Engineer: The target is NrdH-redoxin, a bacterial protein, possibly represented here by a single domain. The site spans helices, strands and loops, and the binder is a nanobody, with each chain numbered sequentially.

Target: MLNLYCATWCPDCKATVAYLNDKKISYNYIDIEKQPEDIVQKVVEVNGGDDWSVPTFENNGKWIGGQNFSKNKIPEYLKEIGI

Starting nanobody: DVQLVESGGGLVQAGGSLGLSCAASGTDFSVGIMGWYRQAPGKQREMVATSGRYRPDIYADSAKGRFTISRDNAKNTVYLQMNSLKPEDTAVYYCNYLIRTETGVYEDYWGQGTQVTVSS

Predicted structure:
């Protein structure tokens, strides 16, 4: 199941949600600003260790962070994490 | 294939100490994040401590001052020294390894877990 880590105001997150809804792809939306510190730290680590970035994608222990996000590459990101 | 094998769990009296180790094989662990997580009955798995190559070790508040993570990159092994143990530290402890692949995907690996029981 896709876990999508996002912030509610992030334009890249809104574009990602629009894509997933249009393609009818199931996902859990996770607001990074409302998570416990250990969850935030995990998202920081999968973004290179300095700060979190969104959207961050996770499926079955495979993660793609939000650094260098391009909305045109969303299908590629999903394929790389097994969706 | 990546494999993680935890050892060192057991039963200990409150106030006592226990050392955990996790031997890892199948990749170069010197470039990834090694860590310890725990899960008490009926609770979510939580971070205890993590160690990365190029940053300070990070501890949960519940572990600070009592637990020490260390790593031996030559042996691909991460350790957790737990001192001043309390009954609330009772949990299954899991070794975790997080690595960035060549394509930029991060992959999470987990051990089978080792039980730590702290009696009052």
């Amino acid at each position: 199941m896709l876990n999508l880590y996002c912030a509610t105001w992030c334009p890249d997150c809104k574009a990602t949600v629009a894509y997933l809804n249009d393609k009818k792809i199931s996902y859990n939306y996770i607001d990074i600003e409302k998570q416990p510190e250990d969850i935030v730290q995990k998202v920081v680590e999968v973004n290179g260790g300095d700060d979190w970035s969104v959207p961050t994608f996770e499926n079955n222990g495979k993660w793609i962070g939000g650094q260098n996000f391009s909305k045109n590459k969303i299908p590629e990101y999903l394929k790389e994490i097994g969706i | 294939d990546v494999q993680l094998v935890e050892s060192g769990g057991g039963l200990v009296q409150a106030g006592g100490s226990l050392g955990l180790s996790c031997a890892a094989s199948g990749t170069d662990f010197s470039v990834g994040i090694m860590g310890w997580y725990r899960q008490a009955p009926g609770k979510q798995r939580e971070m205890v401590a993590t160690s990365g190559r190029y940053r300070p070790d990070i501890y949960a508040d519940s572990a600070k001052g009592r637990f020490t993570i260390s790593r031996d990159n030559a042996k691909n092994t991460v350790y957790l020294q737990m001192n001043s143990l309390k009954p609330e530290d009772t949990a299954v402890y899991y070794c975790n390894y997080l690595i960035r692949t060549e394509t930029g995907v991060y992959e999470d690996y987990w051990g089978q877990g080792t039980q730590v029981t702290v009696s009052s």

Analyst: Every structure and effect on binding here is computed by a prediction model, not measured. At the start, the nanobody's CDR1, CDR2 and framework meet the target's helix from Asp38 to Glu45, while CDR3 forms backbone hydrogen bonds with target Gly61 and Trp63.

Engineer: The first trial puts lysine in place of Leu98, histidine in place of Thr103 and tyrosine in place of Glu107, all in CDR3. What happens?

Analyst: Leu98 rests on target Val46, Glu107 grazes target Gly61 and Lys62, and Thr103 has no consistent partner. Predicted affinity falls sharply, with no reliable binding arrangement. A charge against hydrophobic Val46 may be costly, but the three effects cannot be separated.

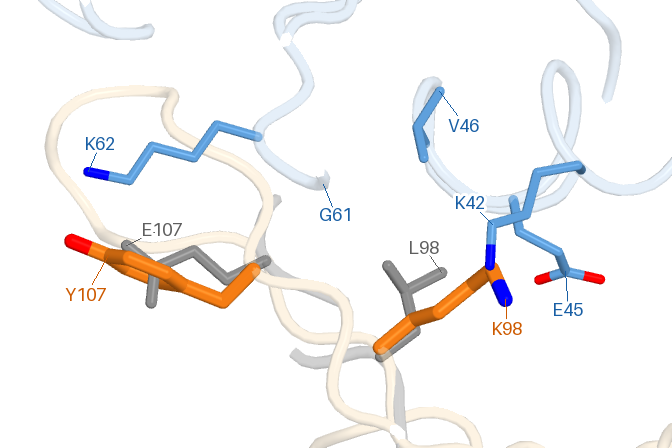
Lysine and tyrosine in place of Leu98 and Glu107, overlaid on the earlier pose near target Val46 and Lys62, with old side chains gray, new ones orange and target residues blue. Here and below, any dashes link polar atoms that lie close in one sampled model; the text counts only contacts that most of the models share.

Engineer: What about alanine in place of Gly32, in CDR1?

Analyst: Gly32 makes no lasting contact. Predicted affinity rises, and this becomes the running best. Alanine finds no partner either, so contacts don't explain the gain; it may restrict the loop's flexibility.

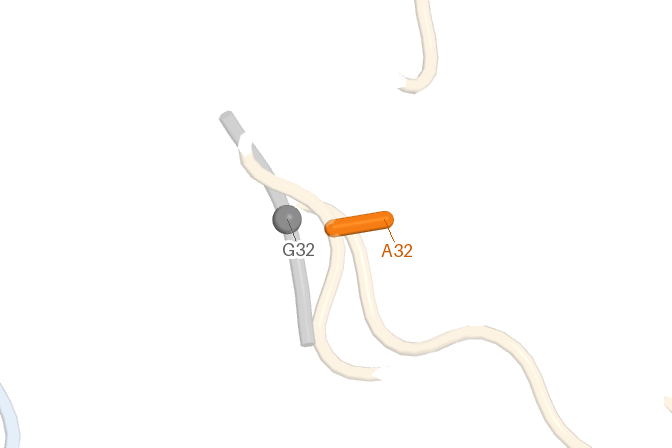
Alanine in place of Gly32, with no target residue near enough to draw.

Engineer: Next are aspartate in place of Gly104 and glutamate in place of both Tyr106 and Asp108.

Analyst: In CDR3, Gly104 brushes target Trp63. Tyr106 lies against target Val46 and Trp63, pairing backbones with the latter. Asp108 forms a salt bridge with target Lys42 and hydrogen bonds with Gly61 and Trp63. Together the mutations are expected to reduce affinity greatly, and the nanobody's placement becomes uncertain. Disturbing this network is a plausible cause.

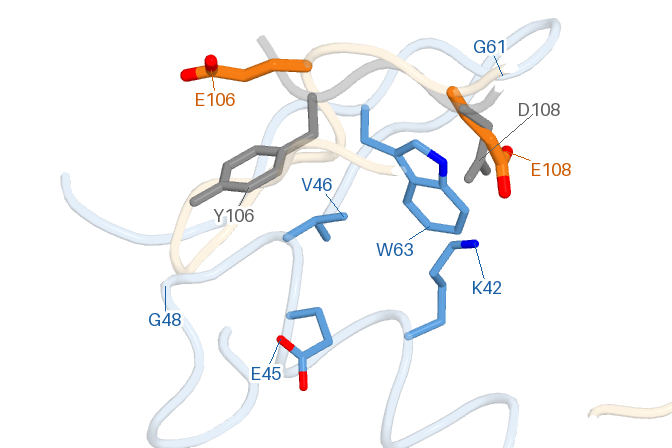
Glutamate in place of Tyr106 and Asp108, overlaid on the earlier pose near target Lys42, Val46 and Trp63.

Engineer: And leucine in place of Tyr106, alone?

Analyst: That replaces the ring lying on target Val46 and Trp63. Predicted affinity falls steeply, and no convincing complex emerges. Hydrophobicity alone seems insufficient; tyrosine's broad, flat shape may matter.

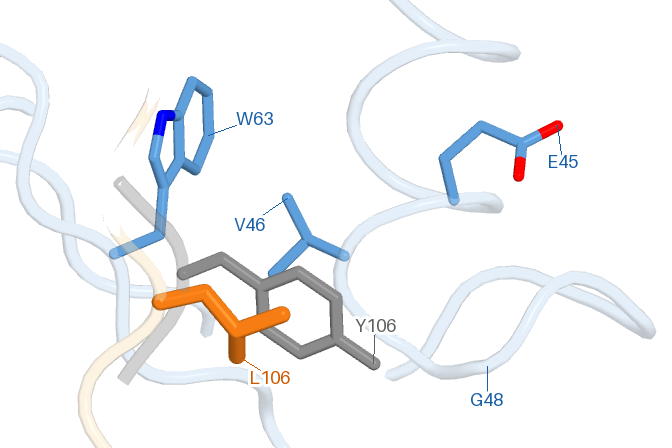
Leucine in place of Tyr106, near target Val46 and Trp63.

Engineer: How does threonine in place of Asp108 fare?

Analyst: Asp108 links target Lys42, Gly61 and Trp63. Predicted affinity falls. Threonine keeps the Gly61 and Trp63 contacts but loses the salt bridge. The nanobody also shifts, bringing CDR1 against the helix and breaking the bridge from its Arg55 to target Glu45. The negative charge probably helps set the orientation.

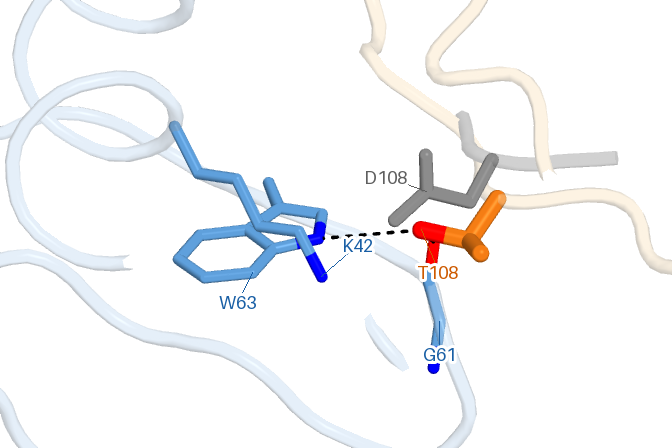
Threonine in place of Asp108, near target Lys42, Gly61 and Trp63.

Engineer: What does lysine in place of Tyr106 do?

Analyst: It exchanges the ring on target Val46 and Trp63 for a flexible, charged chain. This is expected to reduce affinity severely, leaving no dependable pose. As with leucine, the missing aromatic surface may be responsible.

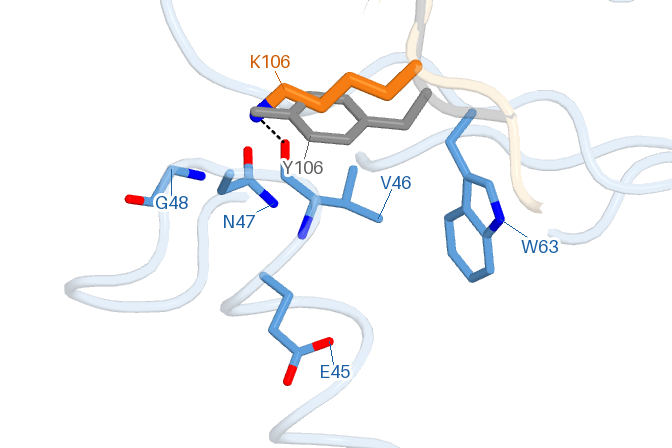
Lysine in place of Tyr106, near target Glu45, Val46 and Trp63.

Engineer: And next door, threonine in place of Val105?

Analyst: In the running best, Val105 touches target Lys62, Ile64 and Glu80. Predicted affinity falls sharply, and the binding geometry is unresolved. The two side chains are similar in size, so a hydroxyl beside nonpolar Ile64 may be the problem.

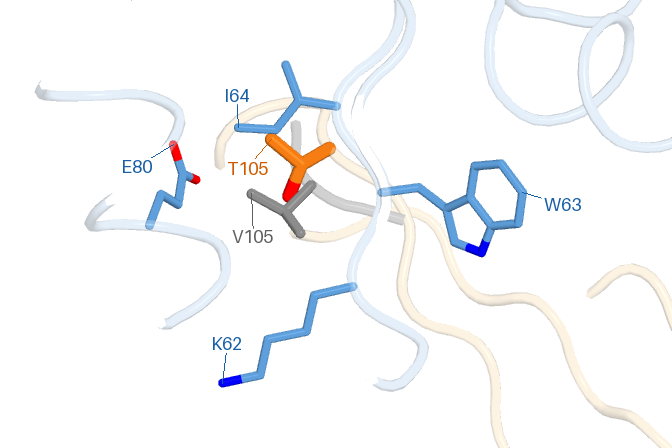
Threonine in place of Val105, near target Lys62, Ile64 and Glu80.

Engineer: The next trial has aspartate in place of Glu107.

Analyst: Glu107 only skims target Gly61 and Lys62. Shortening it is expected to reduce affinity. Aspartate actually gains a salt bridge with Lys62, so the contacts don't account for the result: an added charge pair need not improve a design.

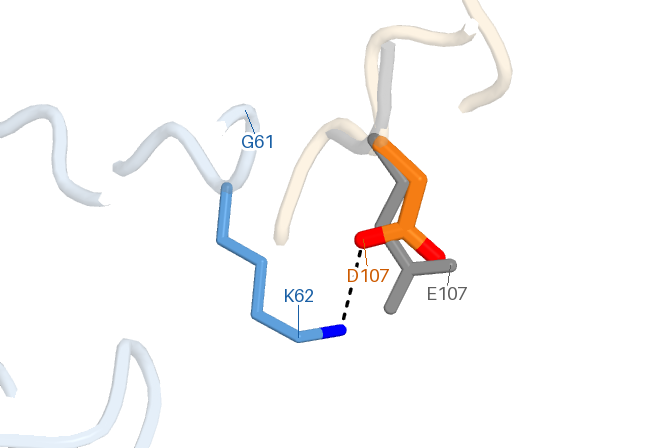
Aspartate in place of Glu107, near target Gly61 and Lys62.

Engineer: Back in CDR1, what about alanine in place of Ile33?

Analyst: Ile33 leans on target Glu45. Predicted affinity rises markedly, and Ala33 joins Ala32 in the running best. Ala33 hardly reaches Glu45, but binder Arg55 now lies against target Gln41, and binder Ile58 against Glu37 and Asp38. Binder Met47 loses a backbone hydrogen bond to Asp38. Removing bulk probably lets CDR2 settle onto the helix.

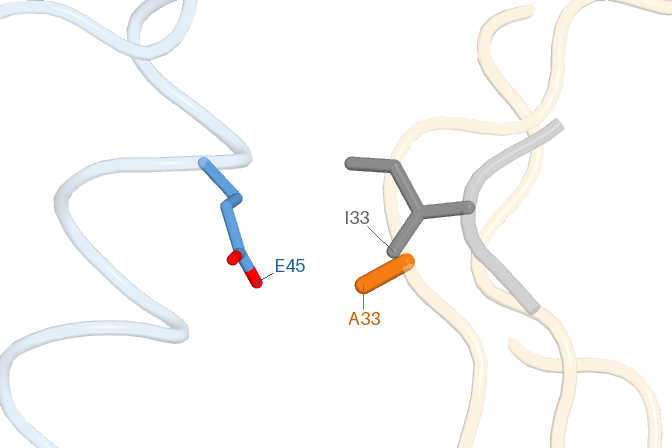
Alanine in place of Ile33, near target Glu45.

Engineer: Then valine in place of Arg55, in CDR2?

Analyst: Arg55 contacts target Gln41 and pairs with Glu45. Here predicted affinity falls. Valine touches target Gln41 and Val44, and the backbones of binder Arg53 and Tyr54 hydrogen-bond to Glu45, but these apparently don't make up for the salt bridge.

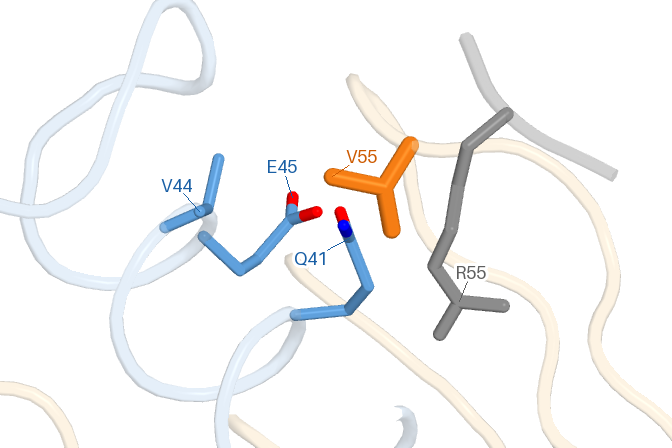
Valine in place of Arg55, near target Gln41, Val44 and Glu45.

Engineer: What of glutamine in place of Ile58, threonine in place of Val105 and histidine in place of Asp108?

Analyst: Ile58 covers target Glu37, Asp38 and Gln41; Val105 meets target Ile64 and Glu80; Asp108 bridges to target Lys42. The combination is expected to reduce affinity greatly, and yields no trustworthy pose. Thr105 is damaging alone in an earlier design, though all three may contribute.

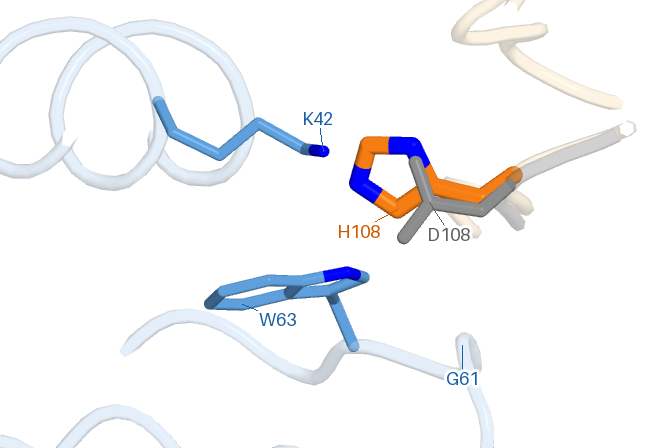
Histidine in place of Asp108, overlaid on the earlier pose near target Lys42, Gly61 and Trp63.

Engineer: And lysine in place of both Arg55 and Tyr106, with glutamate in place of Asp108?

Analyst: Arg55 and Asp108 pair with target Glu45 and Lys42 respectively, while Tyr106 now rests on Glu45 and Val46. Predicted affinity falls steeply, with no clear docking position. Both bridging charges are retained, so the lost ring or altered side-chain reach may be to blame.

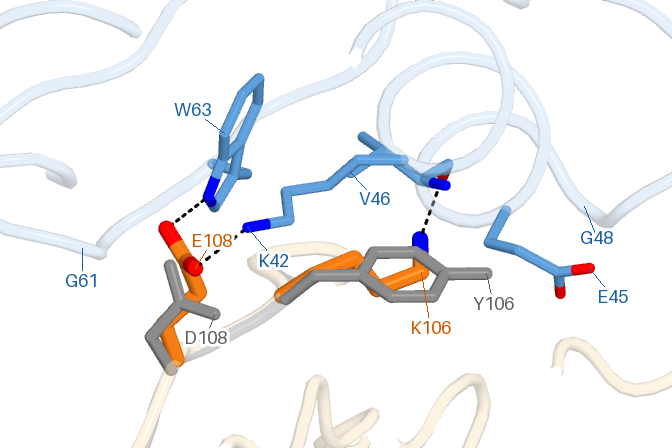
Glutamate in place of Asp108 and lysine in place of Tyr106, near target Lys42, Val46 and Trp63.

Engineer: Next come leucine in place of Gly52, serine in place of Leu98 and isoleucine in place of Val105.

Analyst: Gly52, in CDR2, grazes target Glu45. Leu98 sits on target Lys42 and Val46, and Val105 on Ile64 and Glu80. Predicted affinity falls far below the running best, and the complex is poorly defined. Crowding or lost hydrophobic contact could explain it, but no mutation is isolated.

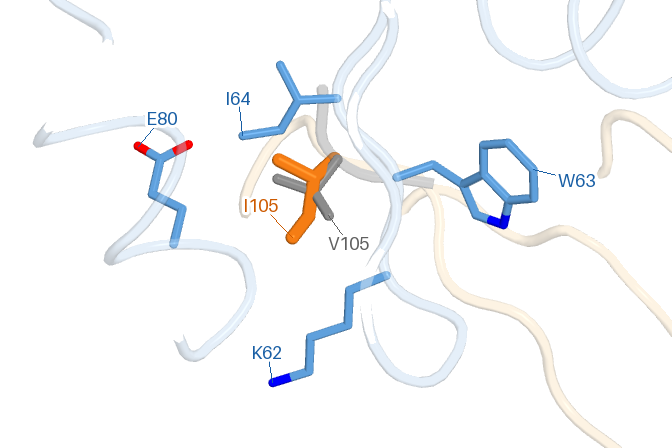
Isoleucine in place of Val105, near target Ile64 and Glu80.

Engineer: What about just isoleucine in place of Leu98?

Analyst: Leu98 lies against target Lys42 and Val46. The swap is expected to reduce affinity. Isoleucine keeps both partners, yet despite new hydrogen bonds around CDR2, binder Arg55 loses target Gln41 and Glu45, and binder Ile58 loses Asp38. Branching nearer the backbone may change how the nanobody sits on the helix.

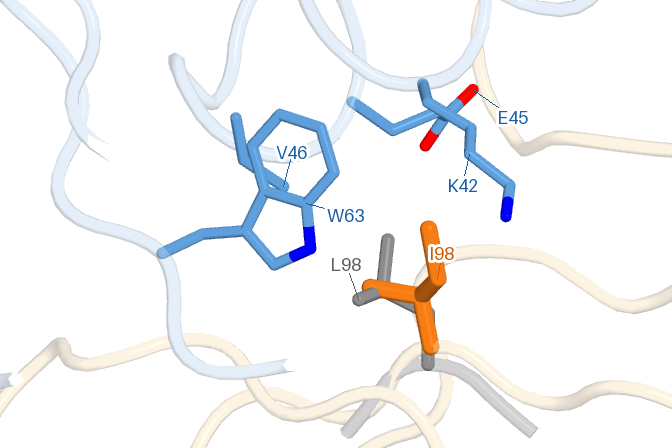
Isoleucine in place of Leu98, near target Lys42 and Val46.

Engineer: And lysine in place of both Ala33 and Tyr106, with tryptophan in place of Glu107?

Analyst: Ala33 lightly contacts target Glu45, Tyr106 covers Glu45 and Val46, and Glu107 skims target Gly61 and Lys62. Predicted affinity falls heavily, without a credible pose. That matches the other Tyr106 replacements, although added bulk at the other two positions may also hurt.

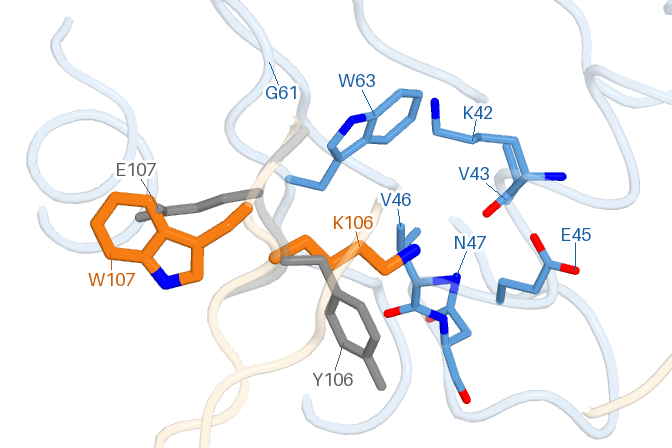
Lysine and tryptophan in place of Tyr106 and Glu107, overlaid on the earlier pose near target Val46, Gly61 and Trp63.

Engineer: What about tyrosine in place of Ser30, leucine in place of Arg100 and arginine in place of Val105?

Analyst: Ser30 in CDR1 and Arg100 in CDR3 have no regular partners, while Val105 touches target Ile64 and Glu80. The set is expected to enhance affinity, and all three enter the running best. Arg105 keeps both contacts and adds a salt bridge to Glu80, while Tyr30 and Leu100 make no lasting contact. Binder Asp108 also comes near the like charge of target Glu58. Arginine's hydrocarbon stem and charged tip plausibly suit this mixed patch, but its share of the gain is not isolated.

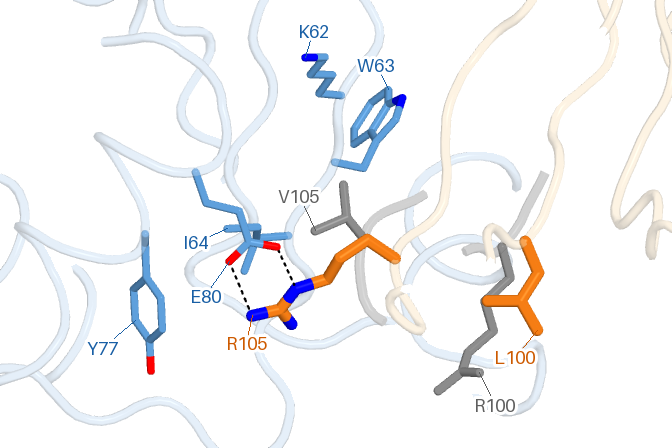
Arginine in place of Val105 and leucine in place of Arg100, with target Ile64, Tyr77 and Glu80.

Engineer: How does isoleucine in place of Ala33 fare now?

Analyst: Ala33 just brushes target Glu45. With isoleucine restored, predicted affinity falls. It touches target Gln41, Lys42 and Glu45, and hydrogen bonds appear elsewhere, so lost contact is no explanation. Both directions of this swap suggest that the smaller residue fits better.

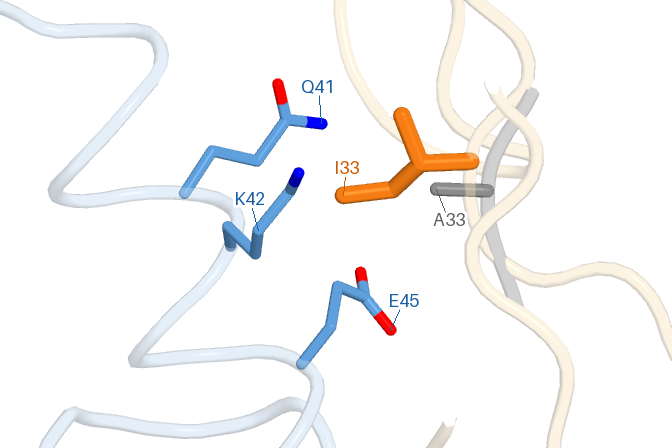
Isoleucine in place of Ala33, near target Gln41, Lys42 and Glu45.

Engineer: Which design is best overall?

Analyst: The one carrying Tyr30, Ala32, Ala33, Leu100 and Arg105. Its predicted affinity is far above the starting design's, and its interface is modelled with confidence.

Final nanobody: DVQLVESGGGLVQAGGSLGLSCAASGTDFYVAAMGWYRQAPGKQREMVATSGRYRPDIYADSAKGRFTISRDNAKNTVYLQMNSLKPEDTAVYYCNYLILTETGRYEDYWGQGTQVTVSS

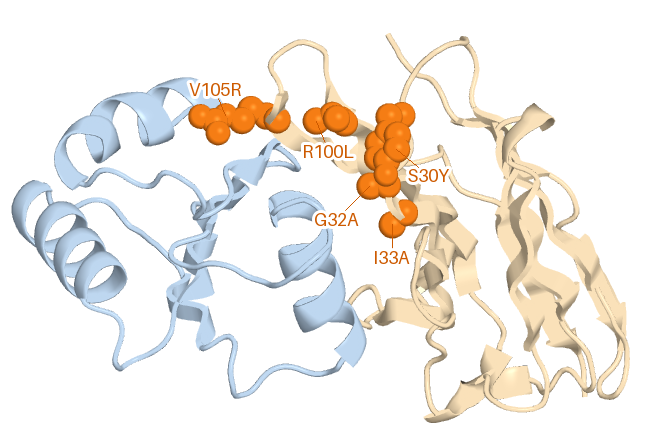
The whole final complex, with the target pale blue, the binder pale orange and side chains that differ from the start as orange spheres.

Engineer: So what does this target want from a binder?

Analyst: In CDR3, the predictions favor leucine at 98 against target Lys42 and Val46, tyrosine at 106 on Val46 with its backbone paired to Trp63, and aspartate at 108 linking Lys42, Gly61 and Trp63. Arginine at 105 appears to suit target Ile64 and Glu80, at least alongside binder Tyr30 and Leu100. Along the helix, they favor binder Arg55 paired with target Glu45 and alanines at binder positions 32 and 33, with Ile58 supplying further packing.

They argue against leucine or lysine at 106, threonine at 105 or 108, valine at 55 and bulk at 33. Even conservative mutations, such as isoleucine at 98 or aspartate at 107, are expected to reduce affinity despite creating new contacts.